Q: The target is a STAS domain-containing protein from Lebetimonas: MEVKVHNNTITIKGNITTIADAEQIINILHSINDKDIIIIKILESFALPSSIIGELLKLHDMGKKIVLEVRDPVLYELIDDLNLTKTFSVKRI

The starting binder is a nanobody, numbered sequentially along its chain: QVQLQESGGGLVQAGGSLRLSCAASRSLDGIYELNWYRQPPGMQRELVATILIRGTTEYADSVKGRFTISRDRARNTVYLQMNSLKPEDTGVYYCNAVEINPREGSLRHYWGQGTQVTVSS

Modelled complex:
């Protein structure tokens, strides 16, 4: 997994495959918690750990706007099945 | 309202194997994520293994290649196969289920009571 951060945008390339991968993403989210809008681009992963979903929900409850950009159609369908596409302002890329 | 009960813990010599089971009170089909945690003596509880609703598995680095999480949908049971056990694997092992409530936009966690694993040198 490769993660790049620029301002309010987090770009994730590769699959989220370890517990340490999820912890890295959460730590990055904490490092930009001063932003009102947070953009997460998930370029390849077909899975999303509940720890990341939970952190995004927490930020959303705090008044942040979450924009989740998803390329993988399997991941998009999973998020849609959870009824979270509006909550995370999901965009297909 | 999921009740979880772990079993299969015990005393085992280093290098040995043990299989933990976690029986659920209802179907696991709607559960987003199933986890095994452990609490070593005098330490904080740590996440060991994860299985997501669509079958993706994730492991802590300390157990990767030695432990395998799996589930049996027909028996509503989650397993942790632990091979090549080390004294450092000693602790109380907890089963955890995570449910997502889309109406409330929240996660709900369910926990078992724990089962003791002791690995002797």
């Amino acid at each position: 997994m490769e993660v790049k951060v620029h301002n309010n945008t987090i770009t994730i390339k590769g699959n989220i495959t370890t517990i340490a991968d999820a912890e890295q993403i959460i730590n990055i989210l904490h490092s930009i918690n001063d932003k009102d809008i947070i953009i997460i681009k998930i370029l390849e992963s077909f899975a999303l750990p509940s720890s990341i979903i939970g952190e995004l929900l927490k930020l959303h409850d705090m008044g942040k706007k979450i924009v989740l950009e998803v390329r993988d159609p399997v991941l998009y369908e999973l998020i849609d099945d959870l009824n979270l596409t509006k909550t995370f302002s999901v965009k297909r890329i | 309202q999921v009740q979880l009960q772990e079993s299969g813990g015990g005393l085992v010599q280093a290098g040995g194997s043990l299989r933990l089971s976690c029986a659920a009170s209802r179907s696991l089909d709607g559960i987003y994520e199933l986890n095994w945690y452990r609490q070593p003596p005098g330490m904080q509880r740590e996440l060991v293994a994860t299985i997501l609703i669509r079958g993706t598995t994730e492991y802590a680095d300390s157990v990767k290649g030695r432990f395998t999480i799996s589930r049996d949908r027909a028996r509503n049971t989650v397993y942790l196969q632990m091979n090549s056990l080390k004294p450092e694997d000693t602790g109380v092992y907890y089963c955890n289920a995570v449910e997502i409530n889309p109406r409330e936009g929240s996660l709900r966690h369910y926990w078992g009571q724990g089962t003791q694993v002791t690995v002797s040198s």

A: None of these binders has been made or tested, so all structures and outcomes are predictions.

Q: Give a verdict on binder Glu58 to Ile, in CDR2: tighter, looser, or same binding?

A: Much tighter, by prediction. Glutamate lies against target Thr17 and Thr18, while isoleucine meets Thr18 and Ile19. This loop probably suits a hydrophobic side chain better than a charge. The design becomes the template, the best so far, on which further substitutions are made.

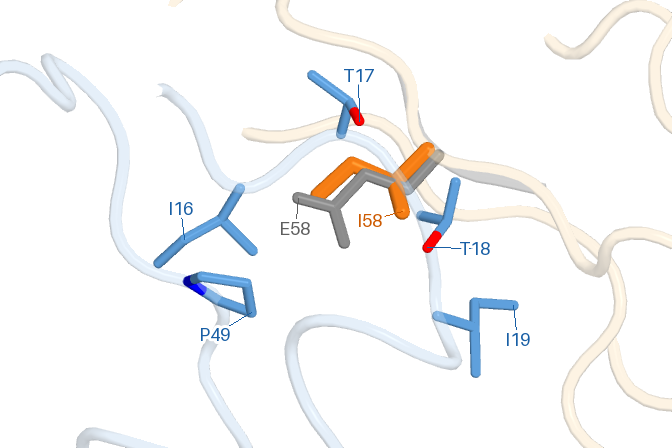
Binder Glu58 (gray, old) to Ile (orange, new), beside target Thr17, Thr18 and Ile19 (blue). Dashes in these pictures mark polar contacts in a single prediction; the description keeps to bonds found in a majority of the models.

Q: Briefly: Val98 to Ile with Ser106 to Leu, in CDR3, and binding?

A: They impair predicted binding. Ile98 presses on target Ser50, which valine only grazes, while Leu106 loses serine's faint touch on target Leu57. These small shifts don't explain the decline.

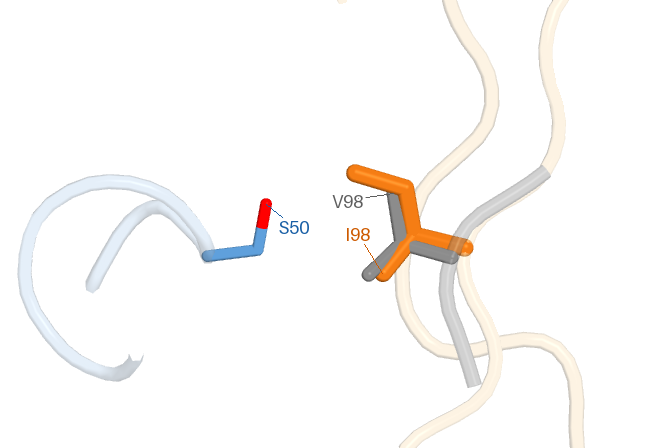
Binder Val98 to Ile, beside target Ser50.

Q: Good or bad for binding: Leu52 to Thr with Thr56 to Ile, in CDR2?

A: Very bad, as modelled. Thr52 gives up leucine's light contact with target Ala47, Leu48 and Pro49. Ile56 keeps target Ala47 and adds Phe46. Lost hydrophobic cover at 52 may matter, but either substitution could be responsible.

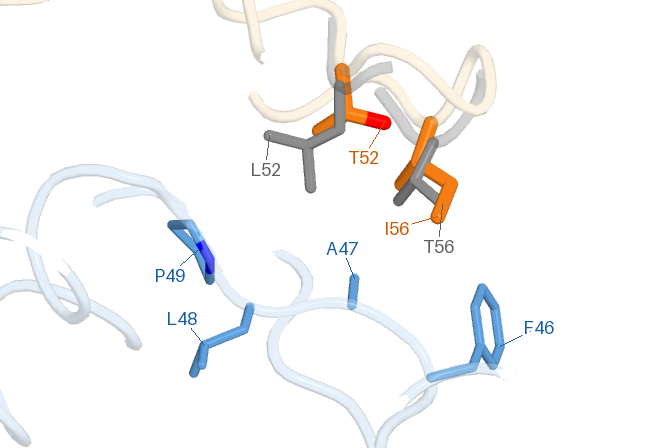
Binder Leu52 to Thr and Thr56 to Ile, beside target Phe46 through Pro49.

Q: Val98 to Asn with Ile100 to Tyr, in CDR3: tighter, looser, or the same?

A: Predicted to be far looser. In the template, Val98 brushes target Ser50, and Ile100 rests on target Ile53 and Leu82. The new design cannot be placed reliably, so blaming polarity or bulk is guesswork.

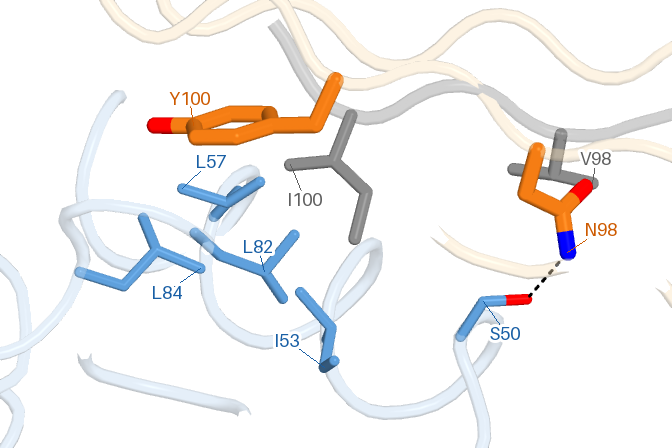
Binder Val98 to Asn and Ile100 to Tyr, with target Ser50, Ile53 and Leu82.

Q: What do Ile58 to Asp and Ile100 to Val do to binding?

A: They sharply impair it in the prediction. Asp58 keeps isoleucine's partners and hydrogen-bonds to the backbone of target Ile19, but binder Tyr59 loses its own backbone bond there. Val100 loses target Ile53, and binder Thr56 shifts from target Ala47 to Thr17. Burying a charge may be the cost.

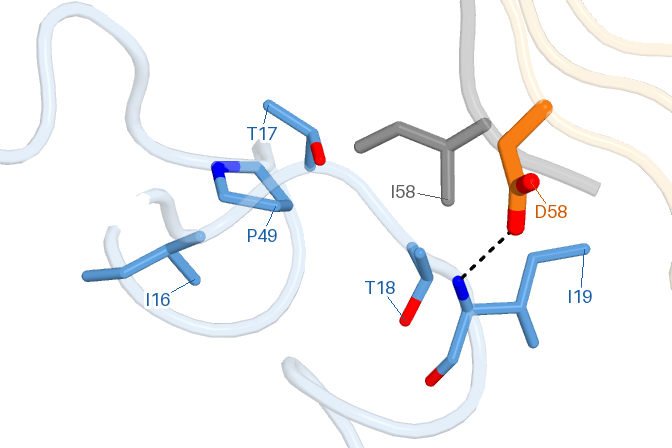
Binder Ile58 to Asp, beside target Thr18 and Ile19.

Q: Good or bad: Ile58 to Thr with Tyr59 to Phe?

A: Very bad for computed binding. Thr58 trades target Ile19 for Thr17. Phe59 only skims target Thr18 and Ile19, without tyrosine's backbone bond. Together they seem to loosen this stretch of CDR2.

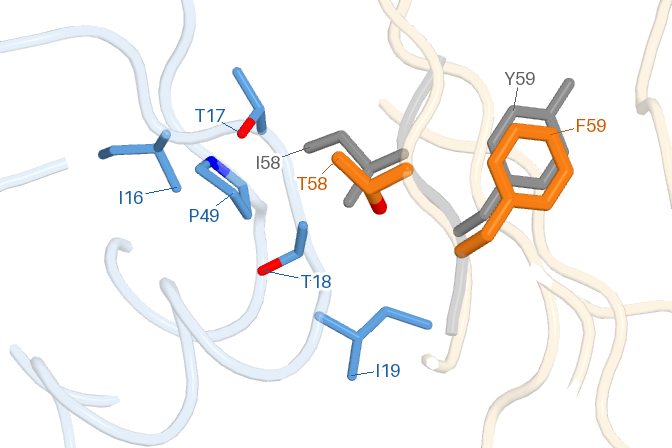
Binder Ile58 to Thr and Tyr59 to Phe, beside target Thr17 through Ile19.

Q: Your verdict on Tyr32 to Lys in CDR1, with Leu107 to Pro in CDR3?

A: Far looser, as predicted. Tyr32 hydrogen-bonds to the backbone of target Leu48 and nestles against Ser50, Ile53, Leu78 and Leu82. Leu107 covers target Ser50 and Gly54. Lysine may dislike that greasy patch and proline may distort CDR3, but no dependable arrangement emerges to show it.

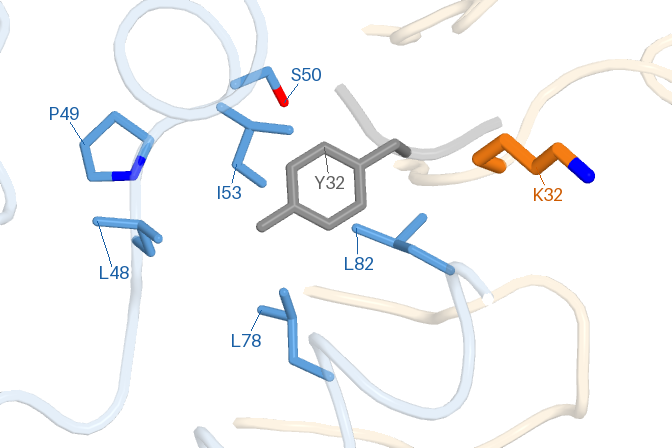
Binder Tyr32 to Lys, with target Leu48, Ile53, Leu78 and Leu82.

Q: Briefly: Leu34 to Val in CDR1, Gly105 to Leu in CDR3, and binding?

A: They improve predicted binding. Glycine hardly reaches target Leu57, whereas leucine lies against both Leu57 and Thr87. Position 34 has no lasting contact either way. The added packing plausibly helps, though an indirect effect of Val34 is possible. Both join the template.

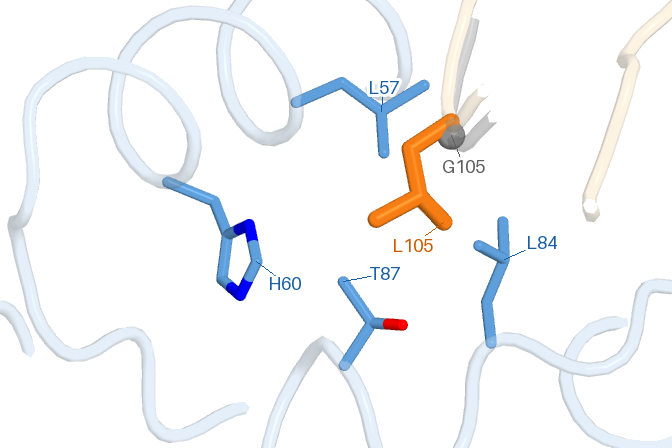
Binder Gly105 to Leu, beside target Leu57 and Thr87.

Q: Good or bad: Ile58 to Tyr?

A: Neither, as computed. Tyrosine keeps target Pro49 and swaps Thr18 and Ile19 for Ile16 and Thr17, while binder Leu52 gains target Pro49. The ring apparently offers comparable packing. The template keeps Ile58.

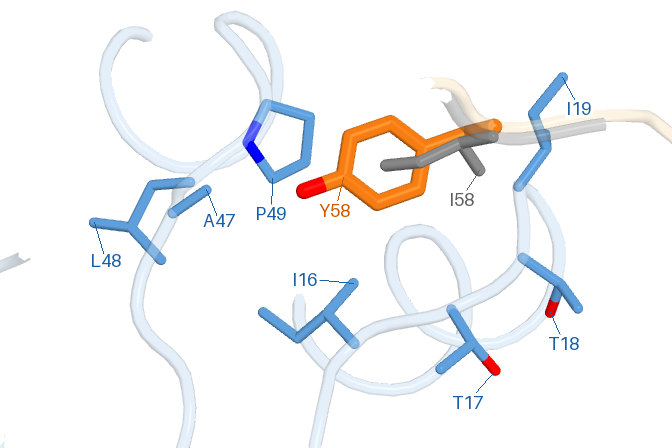
Binder Ile58 to Tyr, beside target Ile16 through Ile19 and Pro49.

Q: Leu52 to Ser with Ile100 to Pro: tighter, looser, or the same?

A: Much looser, by prediction. Ser52 lets go of target Ala47, and Pro100 keeps target Leu82 but loses Ile53. Binder Tyr59 also loses its bond to target Ile19, and binder Leu105 leaves target Leu57, suggesting a widespread disturbance.

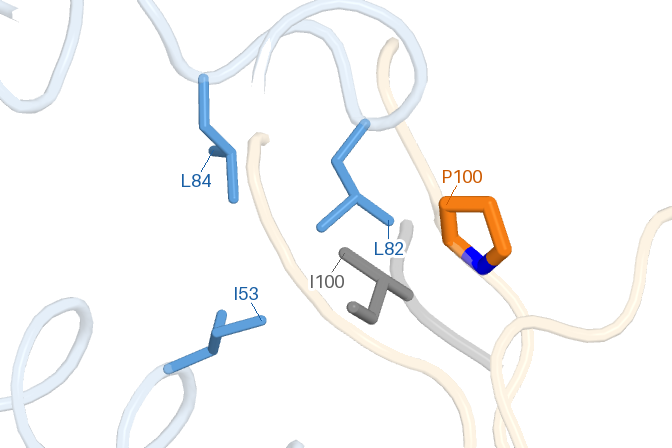
Binder Ile100 to Pro, beside target Ile53 and Leu82.

Q: How does Ile100 to Val alone affect binding?

A: Hardly at all, as modelled. The shorter valine keeps target Leu82 and loses Ile53, so that contact looks dispensable. This points to Asp58 as the problem in the earlier pairing. The template is unchanged.

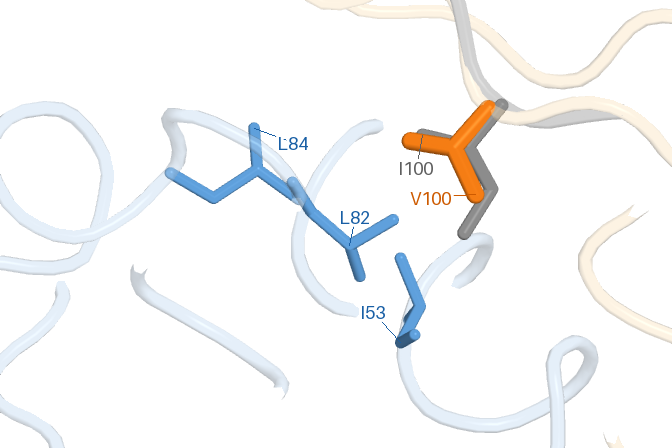
Binder Ile100 to Val, beside target Ile53 and Leu82.

Q: Good or bad: Tyr32 to Phe with Leu105 to Gly?

A: Very bad for expected binding. Phenylalanine keeps the ring's contacts and adds target Pro49, but lacks the hydroxyl and loses the bond to target Leu48. Gly105 surrenders the packing against target Leu57 and Thr87, and binder Val98 leaves target Ser50. Both substitutions may contribute.

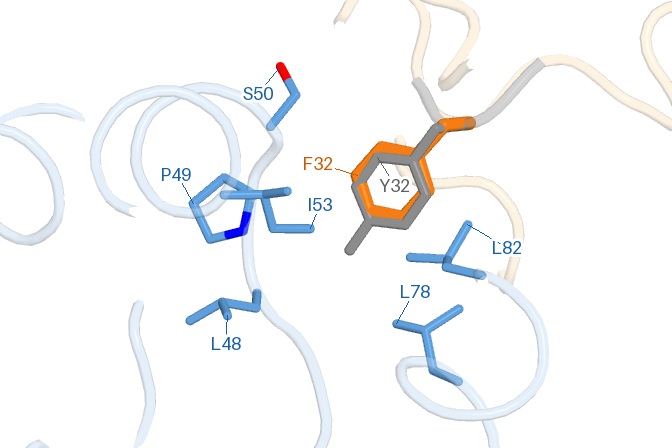
Binder Tyr32 to Phe, beside target Leu48, Pro49 and Ile53.

Q: Your verdict on Leu52 to Gly with Ile53 to Pro, in the binder's CDR2?

A: Looser, in the prediction. The binder docks differently: position 52 leaves target Ala47 and just grazes Leu78 and Asp81, while position 53 goes from brushing target Leu78 to resting on Asp81 and Leu82. Glycine and proline may reshape the loop.

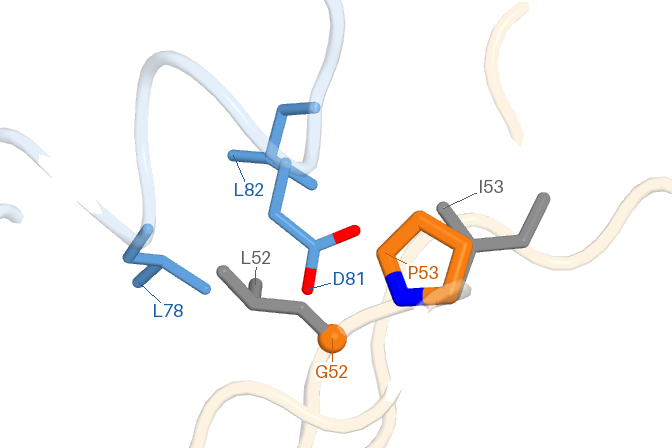
Binder Leu52 to Gly and Ile53 to Pro, beside target Leu78, Asp81 and Leu82, with the old binder overlaid on the new pose.

Q: Briefly: Arg54 to Asp in CDR2, Leu105 to Met, and binding?

A: They impair computed binding. Arginine forms a salt bridge with target Asp81, leans on Leu78 and hydrogen-bonds to the Val74 backbone. Aspartate, perhaps repelled by Asp81, merely skims target Phe46 and Ala47. Met105 keeps leucine's partners, so position 54 is the likelier cause.

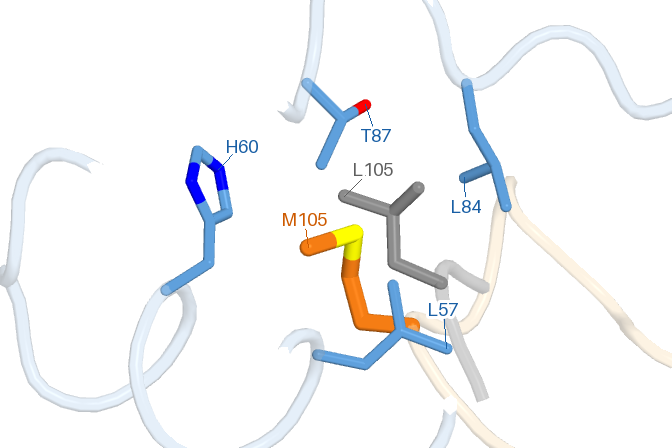
Binder Leu105 to Met, beside target Leu57 and Thr87.

Q: Good or bad: Ile58 to Leu with Ile100 to Val?

A: Good for predicted binding. Leu58 keeps target Thr18 and Ile19 and exchanges Pro49 for Thr17. Val100 again holds only target Leu82. Since valine alone changes little, leucine's different branching probably supplies the gain. Both enter the template.

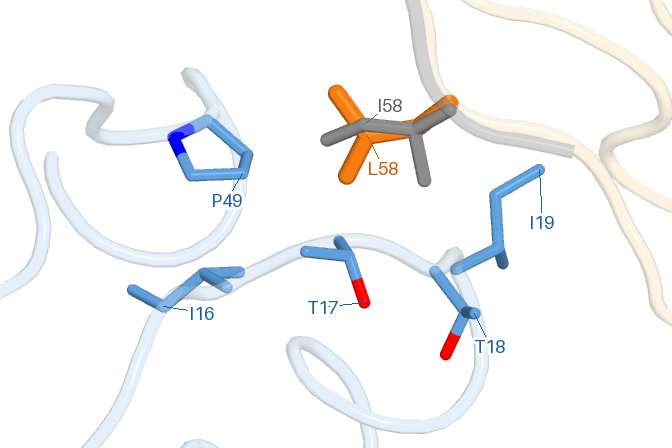
Binder Ile58 to Leu, beside target Thr17 through Ile19 and Pro49.

Q: Leu107 to Phe: tighter, looser, or the same?

A: Far looser, as modelled. The ring keeps target Ser50 and Gly54 and adds Ile53, but binder Val98 loses target Ser50, and binder Leu105 loses target Leu57 and Thr87. The extra bulk seems to push its CDR3 neighbors away.

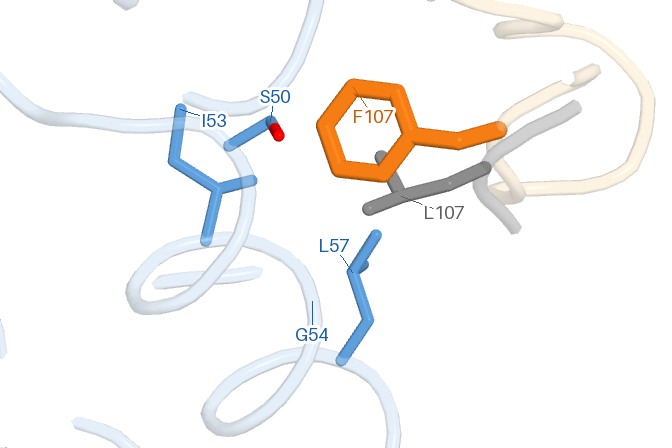
Binder Leu107 to Phe, beside target Ser50, Ile53 and Gly54.

Q: What does Tyr32 to Ile do to binding?

A: It is predicted to impair it. Isoleucine retains target Ser50 and Leu82 but loses Ile53, Leu78 and the Leu48 hydrogen bond, presumably for want of reach and a hydroxyl. Binder Pro102 and Leu105 also lose target Asn83 and Leu57, respectively.

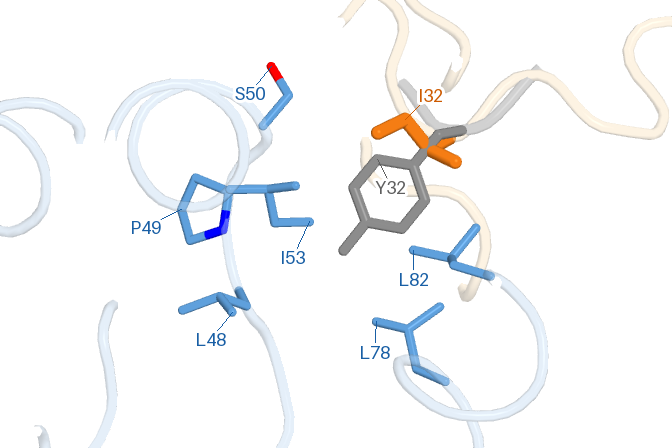
Binder Tyr32 to Ile, beside target Leu48, Ile53 and Leu78.

Q: Good or bad: Arg54 to Lys with Leu58 to Thr?

A: Very bad, by prediction. Lys54 keeps target Leu78 and the Asp81 salt bridge but loses the Val74 bond. The smaller, more polar Thr58 holds target Thr17 but drops Thr18 and Ile19. Binder Tyr59 loses its backbone bond, and binder Thr56 gaining target Phe46 apparently cannot compensate.

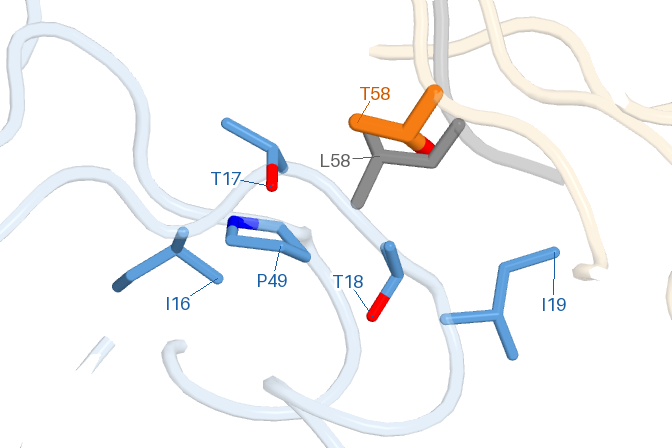
Binder Leu58 to Thr, beside target Thr17 through Ile19.

Q: Your verdict on Arg54 to Lys alone?

A: About the same predicted binding. Lysine stays against target Leu78, here without the Val74 bond or the Asp81 salt bridge, so neither looks essential. That implicates Thr58 in the preceding design. The template keeps Arg54.

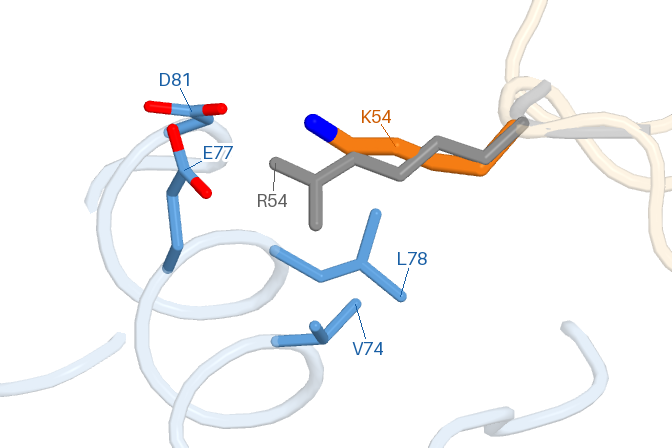
Binder Arg54 to Lys, beside target Val74, Leu78 and Asp81.

Q: Which design is best overall?

A: The one with Leu34 to Val, Glu58 to Leu, Ile100 to Val and Gly105 to Leu, predicted to bind far better than the start: QVQLQESGGGLVQAGGSLRLSCAASRSLDGIYEVNWYRQPPGMQRELVATILIRGTTLYADSVKGRFTISRDRARNTVYLQMNSLKPEDTGVYYCNAVEVNPRELSLRHYWGQGTQVTVSS

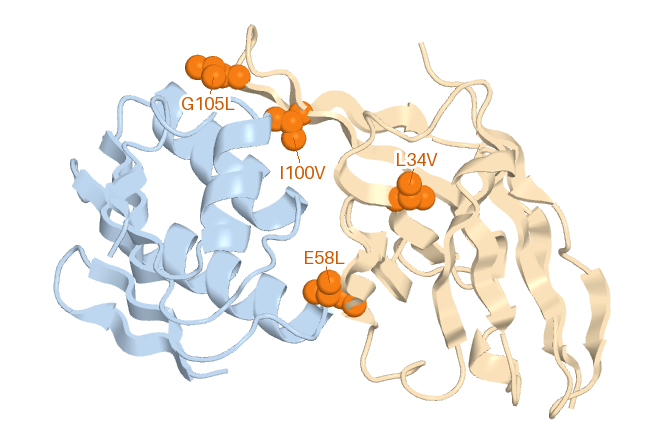
The final complex, target pale blue and binder pale orange, with substituted side chains as orange spheres.

Q: What does this target want from a binder?

A: The predictions favor well-fitted hydrophobic side chains. Binder position 58 does best with leucine against target Thr17 through Ile19, with isoleucine and tyrosine serviceable, alongside the backbone bond from binder Tyr59. Position 32 favors tyrosine, which both covers target Ile53, Leu78 and Leu82 and bonds to Leu48. In CDR3, they favor leucines at 105 and 107 against the target helix bearing Gly54 and Leu57, and valine or isoleucine at 100. Position 54 accepts arginine or lysine.

They disfavor isoleucine at 32, phenylalanine at 107, and acidic or small polar residues at 58. Less certainly, since these come only in pairs, they also argue against shrinking Leu52, an acid at 54, and prolines at 53, 100 or 107.